Antibody Fv variants against 5-carboxymethyl-2-hydroxymuconate Delta-isomerase

The target was 5-carboxymethyl-2-hydroxymuconate Delta-isomerase from Gammaproteobacteria. Its site combined helical surface with neighboring loops, mixing aliphatic and charged side chains.

Target sequence: MPHFVIDCAQEVLEGRDQQAVLRALHQAALASGLFNEAAIKVRINSYATYLAGGSQDPFIHLFAHILDGRTADQRAELSKLMVAELTRLFPEVPKIAANVYEMSRQDYVSRQMLESGDGH

Starting antibody Fv: VH: QVQLVQSGAEVKKPGSSVKVSCKASGYTFANYFTSWVRQAPGQGLEYLGIILLKRNFINYNEKFKGRVTITADKSTSTAYMELSSLRSEDTAVYYCARGTIGPVGPPIYNDVWGQGTMVTVSS VL: DVVMTQSPLSLPVTLGQPASISCRSSQSLFLVILSKILYWFQQRPGQSPRRLIYEGSNRDSGVPDRFSGSGSGTDFTLKISRVEAEDVGVYYCMQAWAGRLTFGQGTKLEIK

Backbone model:
């Protein structure tokens, strides 16, 4: 049930096919071996107004939200893989980073989880 | 037709500088990388630097310690590489090459090369 | 910085025989991406370099299918299934991390 949320400066996306960028990041997340493909969700938020280090230099940050149960090494490798792919796609953007948040299984619920419990 | 045409051969004395031009045609120059690569006689390929005007992006090989300057003129679709404080070791063929940055995928580098510019540094 | 090491540096081959050129990266930090940033170039005598392979294994337009690129991790290989006379020249691998291009030393292919 991983969510990959990209926040970036709006100008990063100029002249880019955003769906192609999303497909590349989806494939990078899949290549981690941590997720079923059908569960992966990737999206971009772009910002017209921002500061990065006190200036308007472009930036990209990826937030990965994954269910708990992965090791610290697995989370670190996921961050490295996603930053490496973003750097390959956007070599002109020096300010690229990512981090991984864990979602608690105790309070994560999906429609599918509710329906599979009924058996109807 | 995509094409890179470089300036003619140069003979220089040590301590001087050289500026090589690379004129692009057949594409929107400002939206593509232009890289510079040199080759000393009988030697391999060596990266000097790269420019992308659209993003104000320039990167240099640190080996050259500020001796290399890469610029470009959008109005003439021309990239320039200037190498200062020339030494005999700088005798080489200097190439420019294009890197694509298409909307669909990542940059793909050095698909089209210029013809090369021989720079001879002799005392 | 990354060092790209080619082997062999000189490769004499009999016409019609296979040839294999290795390229090795010095940096493990690229393990997750190196196959997507690796390139192969051919330089025939007296000519500018020509791209053969991009992103590890993709042949450029007009490159014969006797050329193939493969590899994983830090080790990559260019193979020529049957060497022809026109294949004489120097072959370079290159990595392209963040627009920084690093070439191997080159492998000179010659006909015996």
């Amino acid at each position: 049930m991983p969510h990959f949320v990209i926040d970036c400066a709006q100008e990063v996306l100029e002249g880019r096919d955003q769906q192609a960028v999303l497909r590349a990041l989806h494939q990078a997340a899949l290549a981690s071996g941590l997720f079923n493909e059908a569960a992966i969700k990737v999206r971009i938020n772009s910002y017209a107004t921002y500061l990065a280090g006190g200036s308007q230099d472009p930036f990209i940050h990826l937030f990965a939200h994954i269910l708990d149960g992965r090791t610290a090494d697995q989370r670190a490798e996921l961050s490295k893989l996603m930053v490496a792919e973003l750097t390959r796609l956007f070599p002109e953007v020096p300010k690229i980073a990512a981090n991984v948040y864990e979602m608690s299984r105790q309070d994560y619920v999906s429609r599918q989880m509710l329906e599979s419990g009924d058996g109807h | 037709q995509v094409q890179l045409v470089q300036s003619g051969a140069e003979v220089k004395k040590p301590g001087s500088s050289v500026k090589v031009s690379c004129k692009a045609s057949g594409y929107t120059f400002a939206n593509y990388f232009t890289s510079w690569v040199r080759q000393a006689p009988g030697q391999g390929l060596e990266y000097l630097g790269i420019i992308l005007l659209k993003r104000n992006f320039i990167n240099y090989n640190e080996k050259f310690k500020g001796r290399v300057t890469i610029t470009a003129d959008k109005s003439t679709s021309t990239a320039y590489m200037e190498l200062s404080s020339l030494r005999s070791e700088d005798t080489a063929v200097y190439y420019c090459a294009r890197g694509t940055i298409g909307p669909v995928g990542p940059p793909i580098y050095n698909d089209v090369w210029g013809q090369g510019t021989m720079v001879t540094v002799s005392s | 910085d990354v060092v790209m090491t080619q082997s062999p540096l000189s490769l004499p081959v009999t016409l019609g025989q296979p040839a294999s050129i290795s390229c090795r990266s010095s940096q493990s930090l690229f393990l997750v991406i190196l196959s997507k940033i690796l390139y192969w170039f051919q330089q025939r005598p007296g000519q500018s370099p020509r791209r053969l392979i991009y992103e590890g294994s993709n042949r450029d337009s007009g490159v014969p299918d006797r050329f193939s690129g493969s590899g994983s991790g830090t080790d990559f290989t260019l193979k020529i299934s049957r060497v022809e006379a026109e294949d004489v020249g120097v072959y370079y691998c290159m990595q392209a991390w963040a627009g920084r291009l690093t070439f191997g030393q080159g492998t000179k292919l010659e006909i015996k």

Binder residues are labeled heavy or light, and all others belong to the target; numbering is sequential along each chain. All structures and outcomes were computed rather than measured, with each effect judged by comparing predicted interfaces.

In the starting design, the light chain lay along the target helix around Ala84, Glu85 and Arg88, while the heavy chain reached the loops around Glu14, Pro91 and Glu92. Each design was made from and compared with the baseline, meaning the best design so far.

Light I33L with light K36Q greatly underperformed the start in silico. Light Ile33 had rested against target Ala84 and Arg88, and light Lys36 had formed a salt bridge with Glu85. Neutral glutamine could not supply that charge, and leucine branched differently from isoleucine, but without a reliable pose neither explanation could be checked.

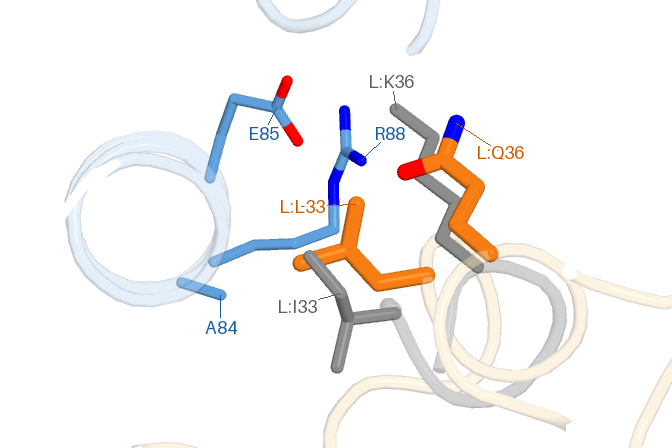
Light I33L and K36Q are shown near target Ala84, Glu85 and Arg88, with old side chains gray, new ones orange and target residues blue. Here and below, any dashes link polar atoms that lie close in one sampled model; a bond that most other predictions lack is treated as absent in the text.

With heavy G105E and light W97N, the modelled interaction got weaker. Light Trp97 had packed against target Ala84 and Thr87, whereas the smaller, polar asparagine held no lasting contact. Heavy position 105 only grazed Arg16 either way, so the lost aromatic packing seemed the likelier cause.

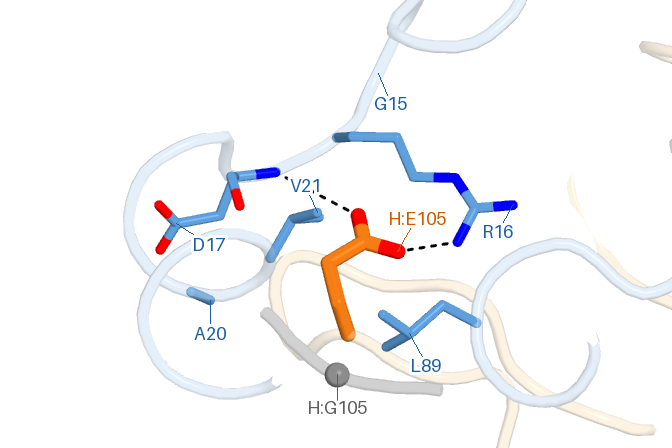
Heavy G105E is shown with target Arg16, Asp17, Ala20 and Leu89.

Heavy V104M with light W97Y was expected to enhance affinity, and both replacements entered the baseline. Light Tyr97 kept a ring against target Thr87, reached Arg88 and hydrogen-bonded to the Ala84 backbone. Nearby, light Phe30 gained packing against Lys80 and Leu81. Heavy Met104 only brushed Ala20, where valine had packed, which suggested that tyrosine contributed more, although the two were not tested separately.

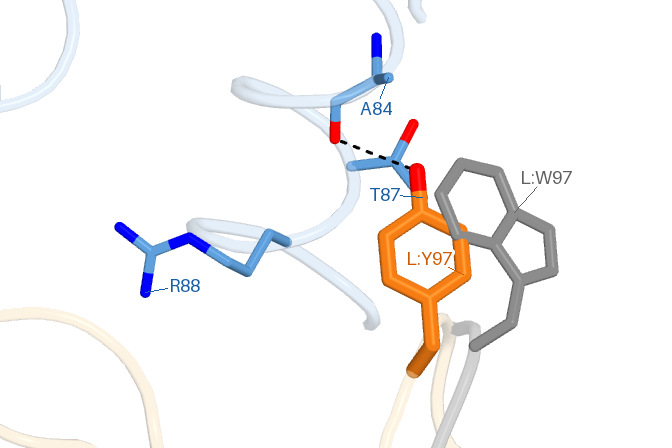
Light W97Y is shown with target Ala84, Thr87 and Arg88.

Heavy F57N with light Y97L made the modelled interaction much weaker. Heavy Phe57, in CDR-H2, had lain against target Pro91 and Glu92, and leucine lacked the hydroxyl available to light Tyr97 for bonding to Ala84. Removing rings from both chains may have cost too much packing, but the complex could not be placed with confidence.

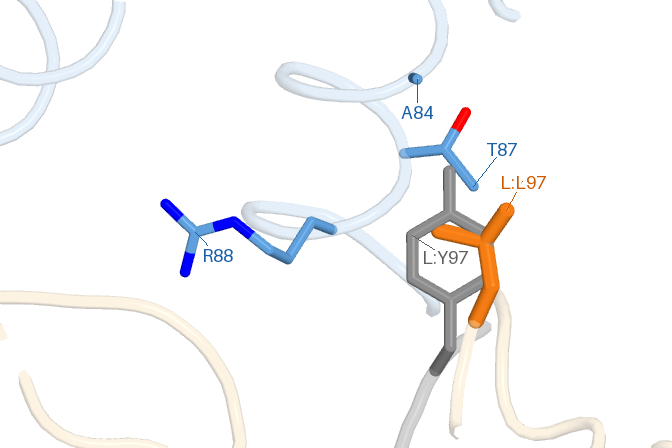
Light Y97L is shown with target Ala84, Thr87 and Arg88.

The design with heavy R55K and light G99W underperformed by a wide margin in silico. Heavy Arg55 had hydrogen-bonded to the backbones of target Glu11 and Glu14 and formed a salt bridge with Glu14. Lysine kept the charge but hardly reached them, suggesting that the guanidinium group's shape mattered. Light Trp99 gained packing against Pro91, yet light Tyr97 lost its hydrogen bond, so the added bulk may also have disturbed the fit.

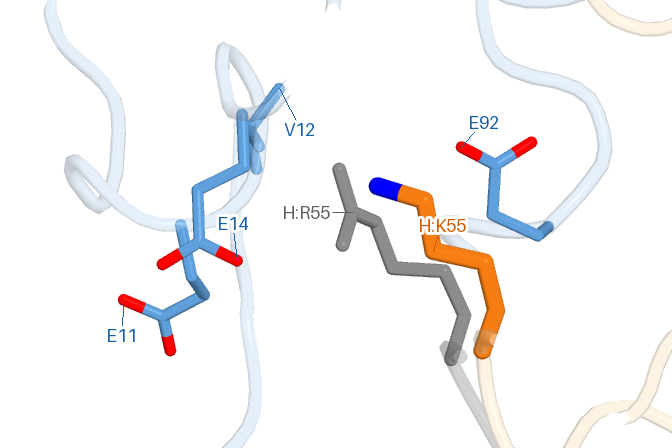
Heavy R55K is shown with target Glu11, Val12, Glu14 and Glu92.

Light F30L with light Y97D was expected to reduce affinity sharply. Light Phe30 had covered target Glu77, Lys80 and Leu81, with light Tyr97 further along the same helix. Aspartate was short and, when charged, unable to donate a hydrogen bond, making it a plausible culprit, though no dependable pose emerged.

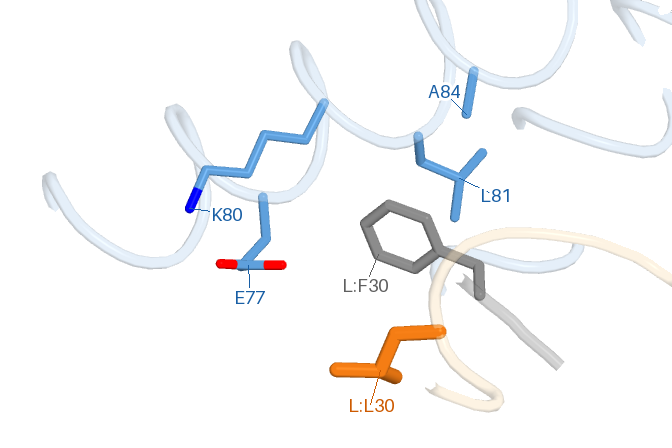
Light F30L is shown with target Glu77, Lys80, Leu81 and Ala84.

Light F30V with light G99S weakened the modelled interaction. Light Val30 sat against target Leu81 and Ala84 but no longer packed against Glu77 or Lys80, while light Ser99, like glycine, merely skimmed Pro91. Light Tyr97 lost its bond to Ala84 and its packing against Arg88, perhaps reflecting a shift along the helix.

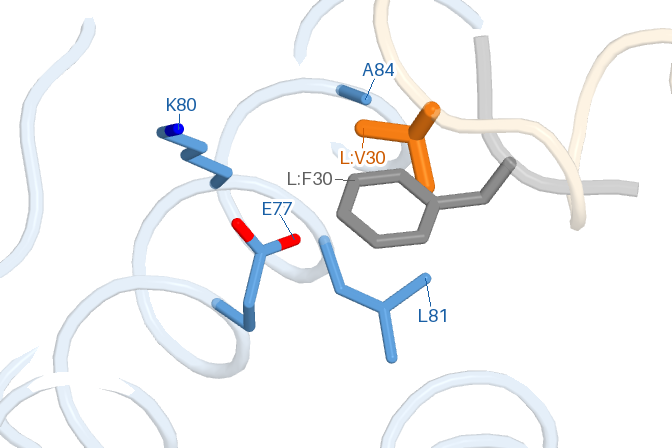
Light F30V is shown with target Glu77, Lys80, Leu81 and Ala84.

Heavy F33L with heavy P107F underperformed in silico. Heavy position 33 gave up faint contact with target Pro91 and Glu92, and heavy Phe107 kept proline's contact with Pro91 but not Leu89. The salt bridge from light Glu55 to Arg88 and the bond from heavy Arg55 to Glu11 also disappeared, so the cost may have been partly indirect.

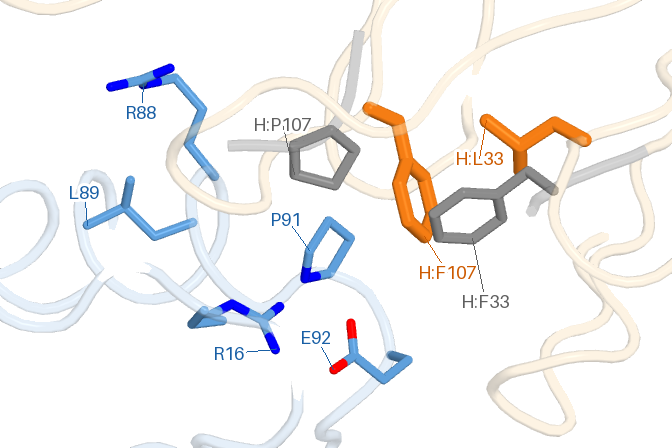
Heavy P107F and F33L are shown with target Arg88, Leu89, Pro91 and Glu92.

For light F30W with light Y97D, the modelled interaction was far weaker. No trustworthy pose showed what became of the helix contacts. Light Asp97 had now fared badly beside both a smaller and a larger residue at light position 30, which cast suspicion on aspartate without isolating it.

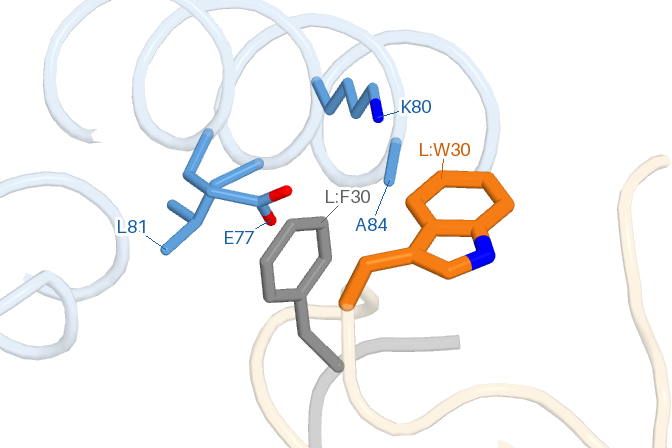
Light F30W is shown with target Glu77, Lys80, Leu81 and Ala84.

Heavy F57L with light I37Y was expected to reduce affinity greatly. Heavy Leu57 retained target Glu92 but lost Pro91. Light Tyr37 stayed against Arg88 and hydrogen-bonded to the Ala84 backbone, while light Tyr97 lost its own bond there and light Phe30 left Lys80 and Leu81. The tyrosines may have competed for the same spot.

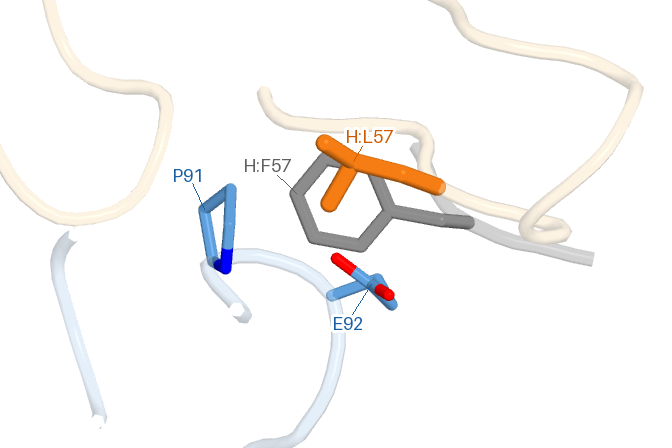
Heavy F57L is shown with target Pro91 and Glu92.

Heavy P107G with light F30P outperformed the baseline in silico and took its place. Light Pro30 kept target Lys80 and Leu81 and exchanged Glu77 for Ala84, its compact ring apparently suiting that aliphatic patch. Heavy Gly107 surrendered the packing against Leu89 and Pro91, but heavy Phe33 settled onto Pro91 and light Ile33 onto Leu81, possibly compensating.

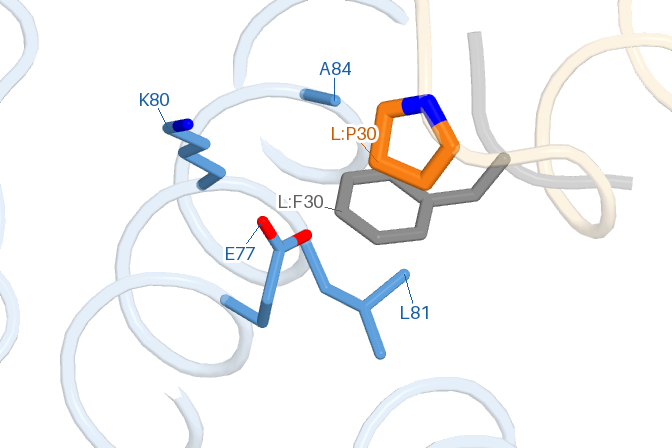
Light F30P is shown with target Glu77, Lys80, Leu81 and Ala84.

The modelled interaction got weaker with heavy R55I and light P30F. Heavy Ile55 packed against target Pro58 and Glu92, but its hydrocarbon side chain could not reproduce arginine's hydrogen bond to Glu11 or salt bridge with Glu14. The restored light Phe30 held Lys80 and Leu81 without Ala84. Either loss could have contributed.

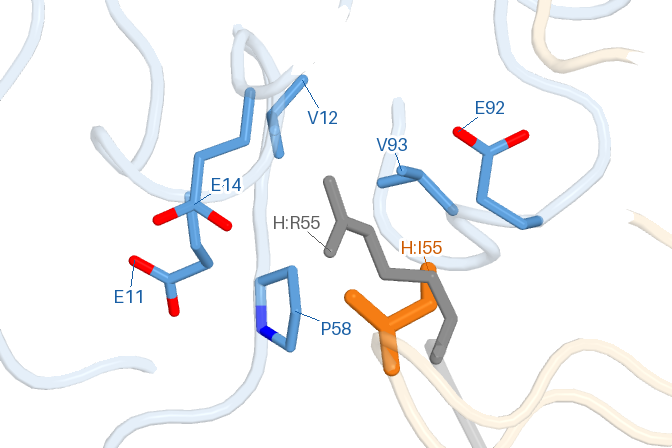
Heavy R55I is shown with target Glu11, Glu14, Pro58 and Glu92.

Heavy P106G with heavy G107P strengthened the modelled interaction, and the pair was carried forward. Neither CDR-H3 position had held a steady contact in the baseline. After the swap, heavy Pro107 again lay against target Leu89 and Pro91, heavy Gly106 grazed the surface, and the backbone of heavy Met104 hydrogen-bonded to Arg88. Glycine's flexibility may have let the loop adopt this arrangement.

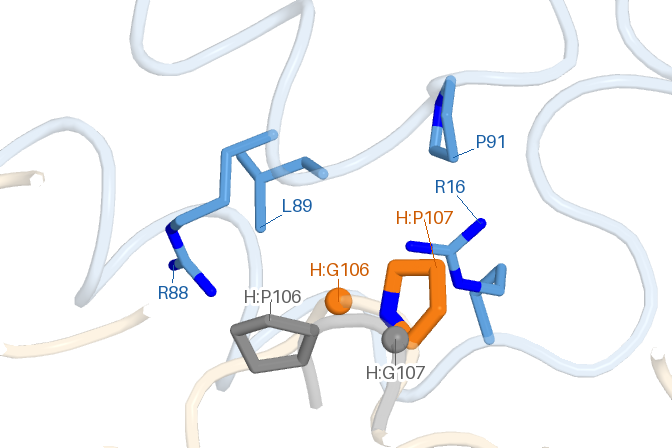
Heavy G107P and P106G are shown with target Arg16, Arg88, Leu89 and Pro91.

Heavy P103I with heavy G106W was expected to reduce affinity. Heavy position 103 remained peripheral, while heavy Trp106 spread across target Ala20, Ala24 and Leu89. However, heavy Met104 lost its backbone bond to Arg88 and heavy Pro107 lost Leu89, suggesting that the extra hydrophobic contact did not repay a disturbed loop.

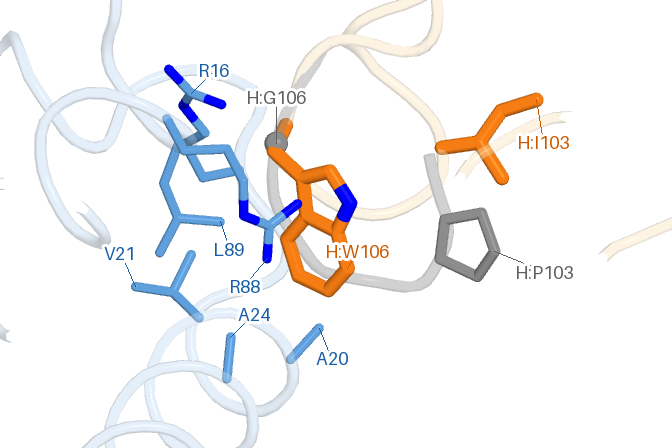
Heavy G106W and P103I are shown with target Ala20, Ala24, Arg88 and Leu89.

Heavy G106M with heavy P107I underperformed severely in silico. Heavy Met106 took over target Leu89, heavy Ile107 kept only Pro91, and the backbone bond from heavy Met104 to Arg88 vanished again. The glycine-proline pair probably supported the loop's shape, though the contacts alone did not explain so large a drop.

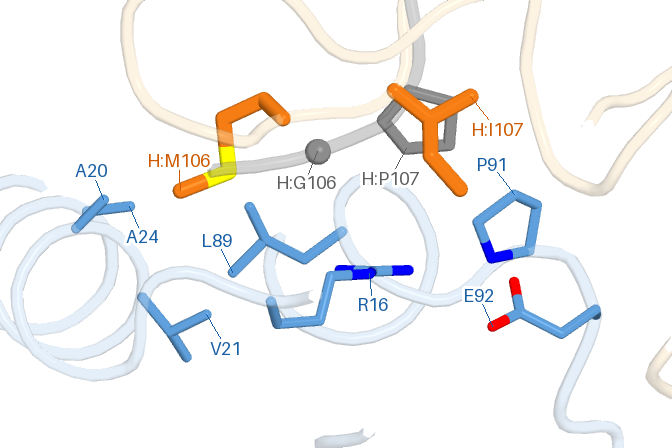
Heavy P107I and G106M are shown with target Arg16, Leu89, Pro91 and Glu92.

Light P30V with light V32A gave a weaker modelled interaction. Light Val30 contacted target Lys80 and Leu81, where proline had contacted Leu81 and Ala84. Light Ala32 scarcely reached Ala31, against which valine had packed. Both changes may have loosened the fit of CDR-L1 against the helices.

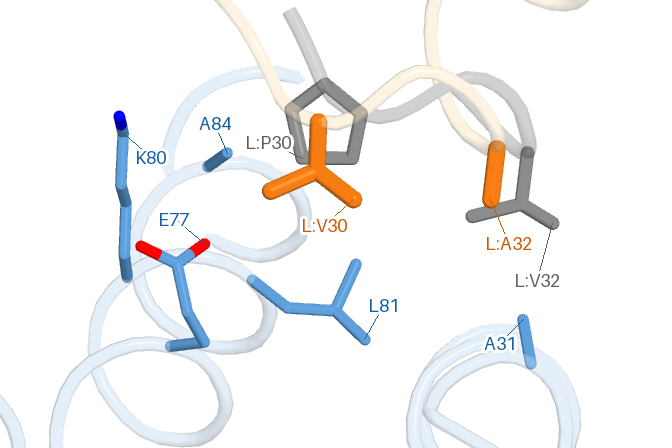
Light P30V and V32A are shown with target Ala31, Lys80, Leu81 and Ala84.

The best design overall carried heavy V104M and P106G and light F30P and W97Y, with heavy position 107 back at proline. It far outperformed the start in silico, and its interface was predicted with confidence.

Final antibody Fv: VH: QVQLVQSGAEVKKPGSSVKVSCKASGYTFANYFTSWVRQAPGQGLEYLGIILLKRNFINYNEKFKGRVTITADKSTSTAYMELSSLRSEDTAVYYCARGTIGPMGGPIYNDVWGQGTMVTVSS VL: DVVMTQSPLSLPVTLGQPASISCRSSQSLPLVILSKILYWFQQRPGQSPRRLIYEGSNRDSGVPDRFSGSGSGTDFTLKISRVEAEDVGVYYCMQAYAGRLTFGQGTKLEIK

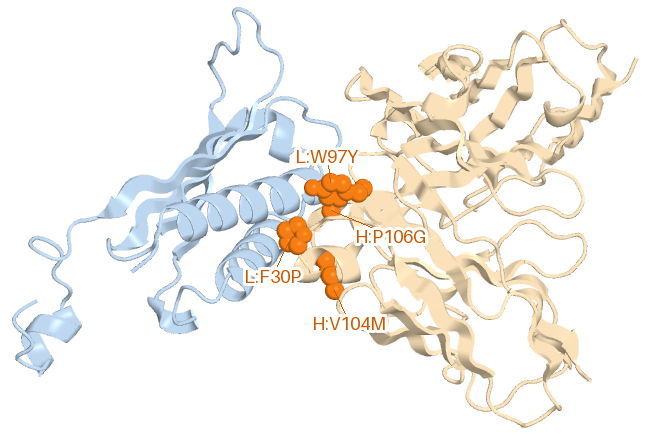
The whole final complex is shown with the target pale blue, the binder pale orange and side chains that differ from the start as orange spheres.

Because replacements came in pairs, the preferences at single positions remained inferences. Along the target helices, the predictions favored tyrosine at light 97, offering a ring to Thr87 and Arg88 and a hydrogen bond to the Ala84 backbone. They also favored compact nonpolar residues, with light Pro30 against Leu81 and Ala84 and light Val32 against Ala31. Light Ile33 and light Ile37 packed against Arg88, while light Lys36 and light Glu55 supplied complementary charges for Glu85 and Arg88, respectively.

At the target loops, the predictions favored arginine at heavy 55 for Glu14 and the nearby Glu11 backbone, an aromatic ring at heavy 57 for Pro91 and Glu92, and glycine followed by proline at heavy 106 and 107 beside Leu89. They disfavored nonaromatic residues at light 97, lysine or isoleucine at heavy 55, and added bulk at heavy 106 and 107 or light 37 and 99, where larger side chains came with the loss of existing hydrogen bonds.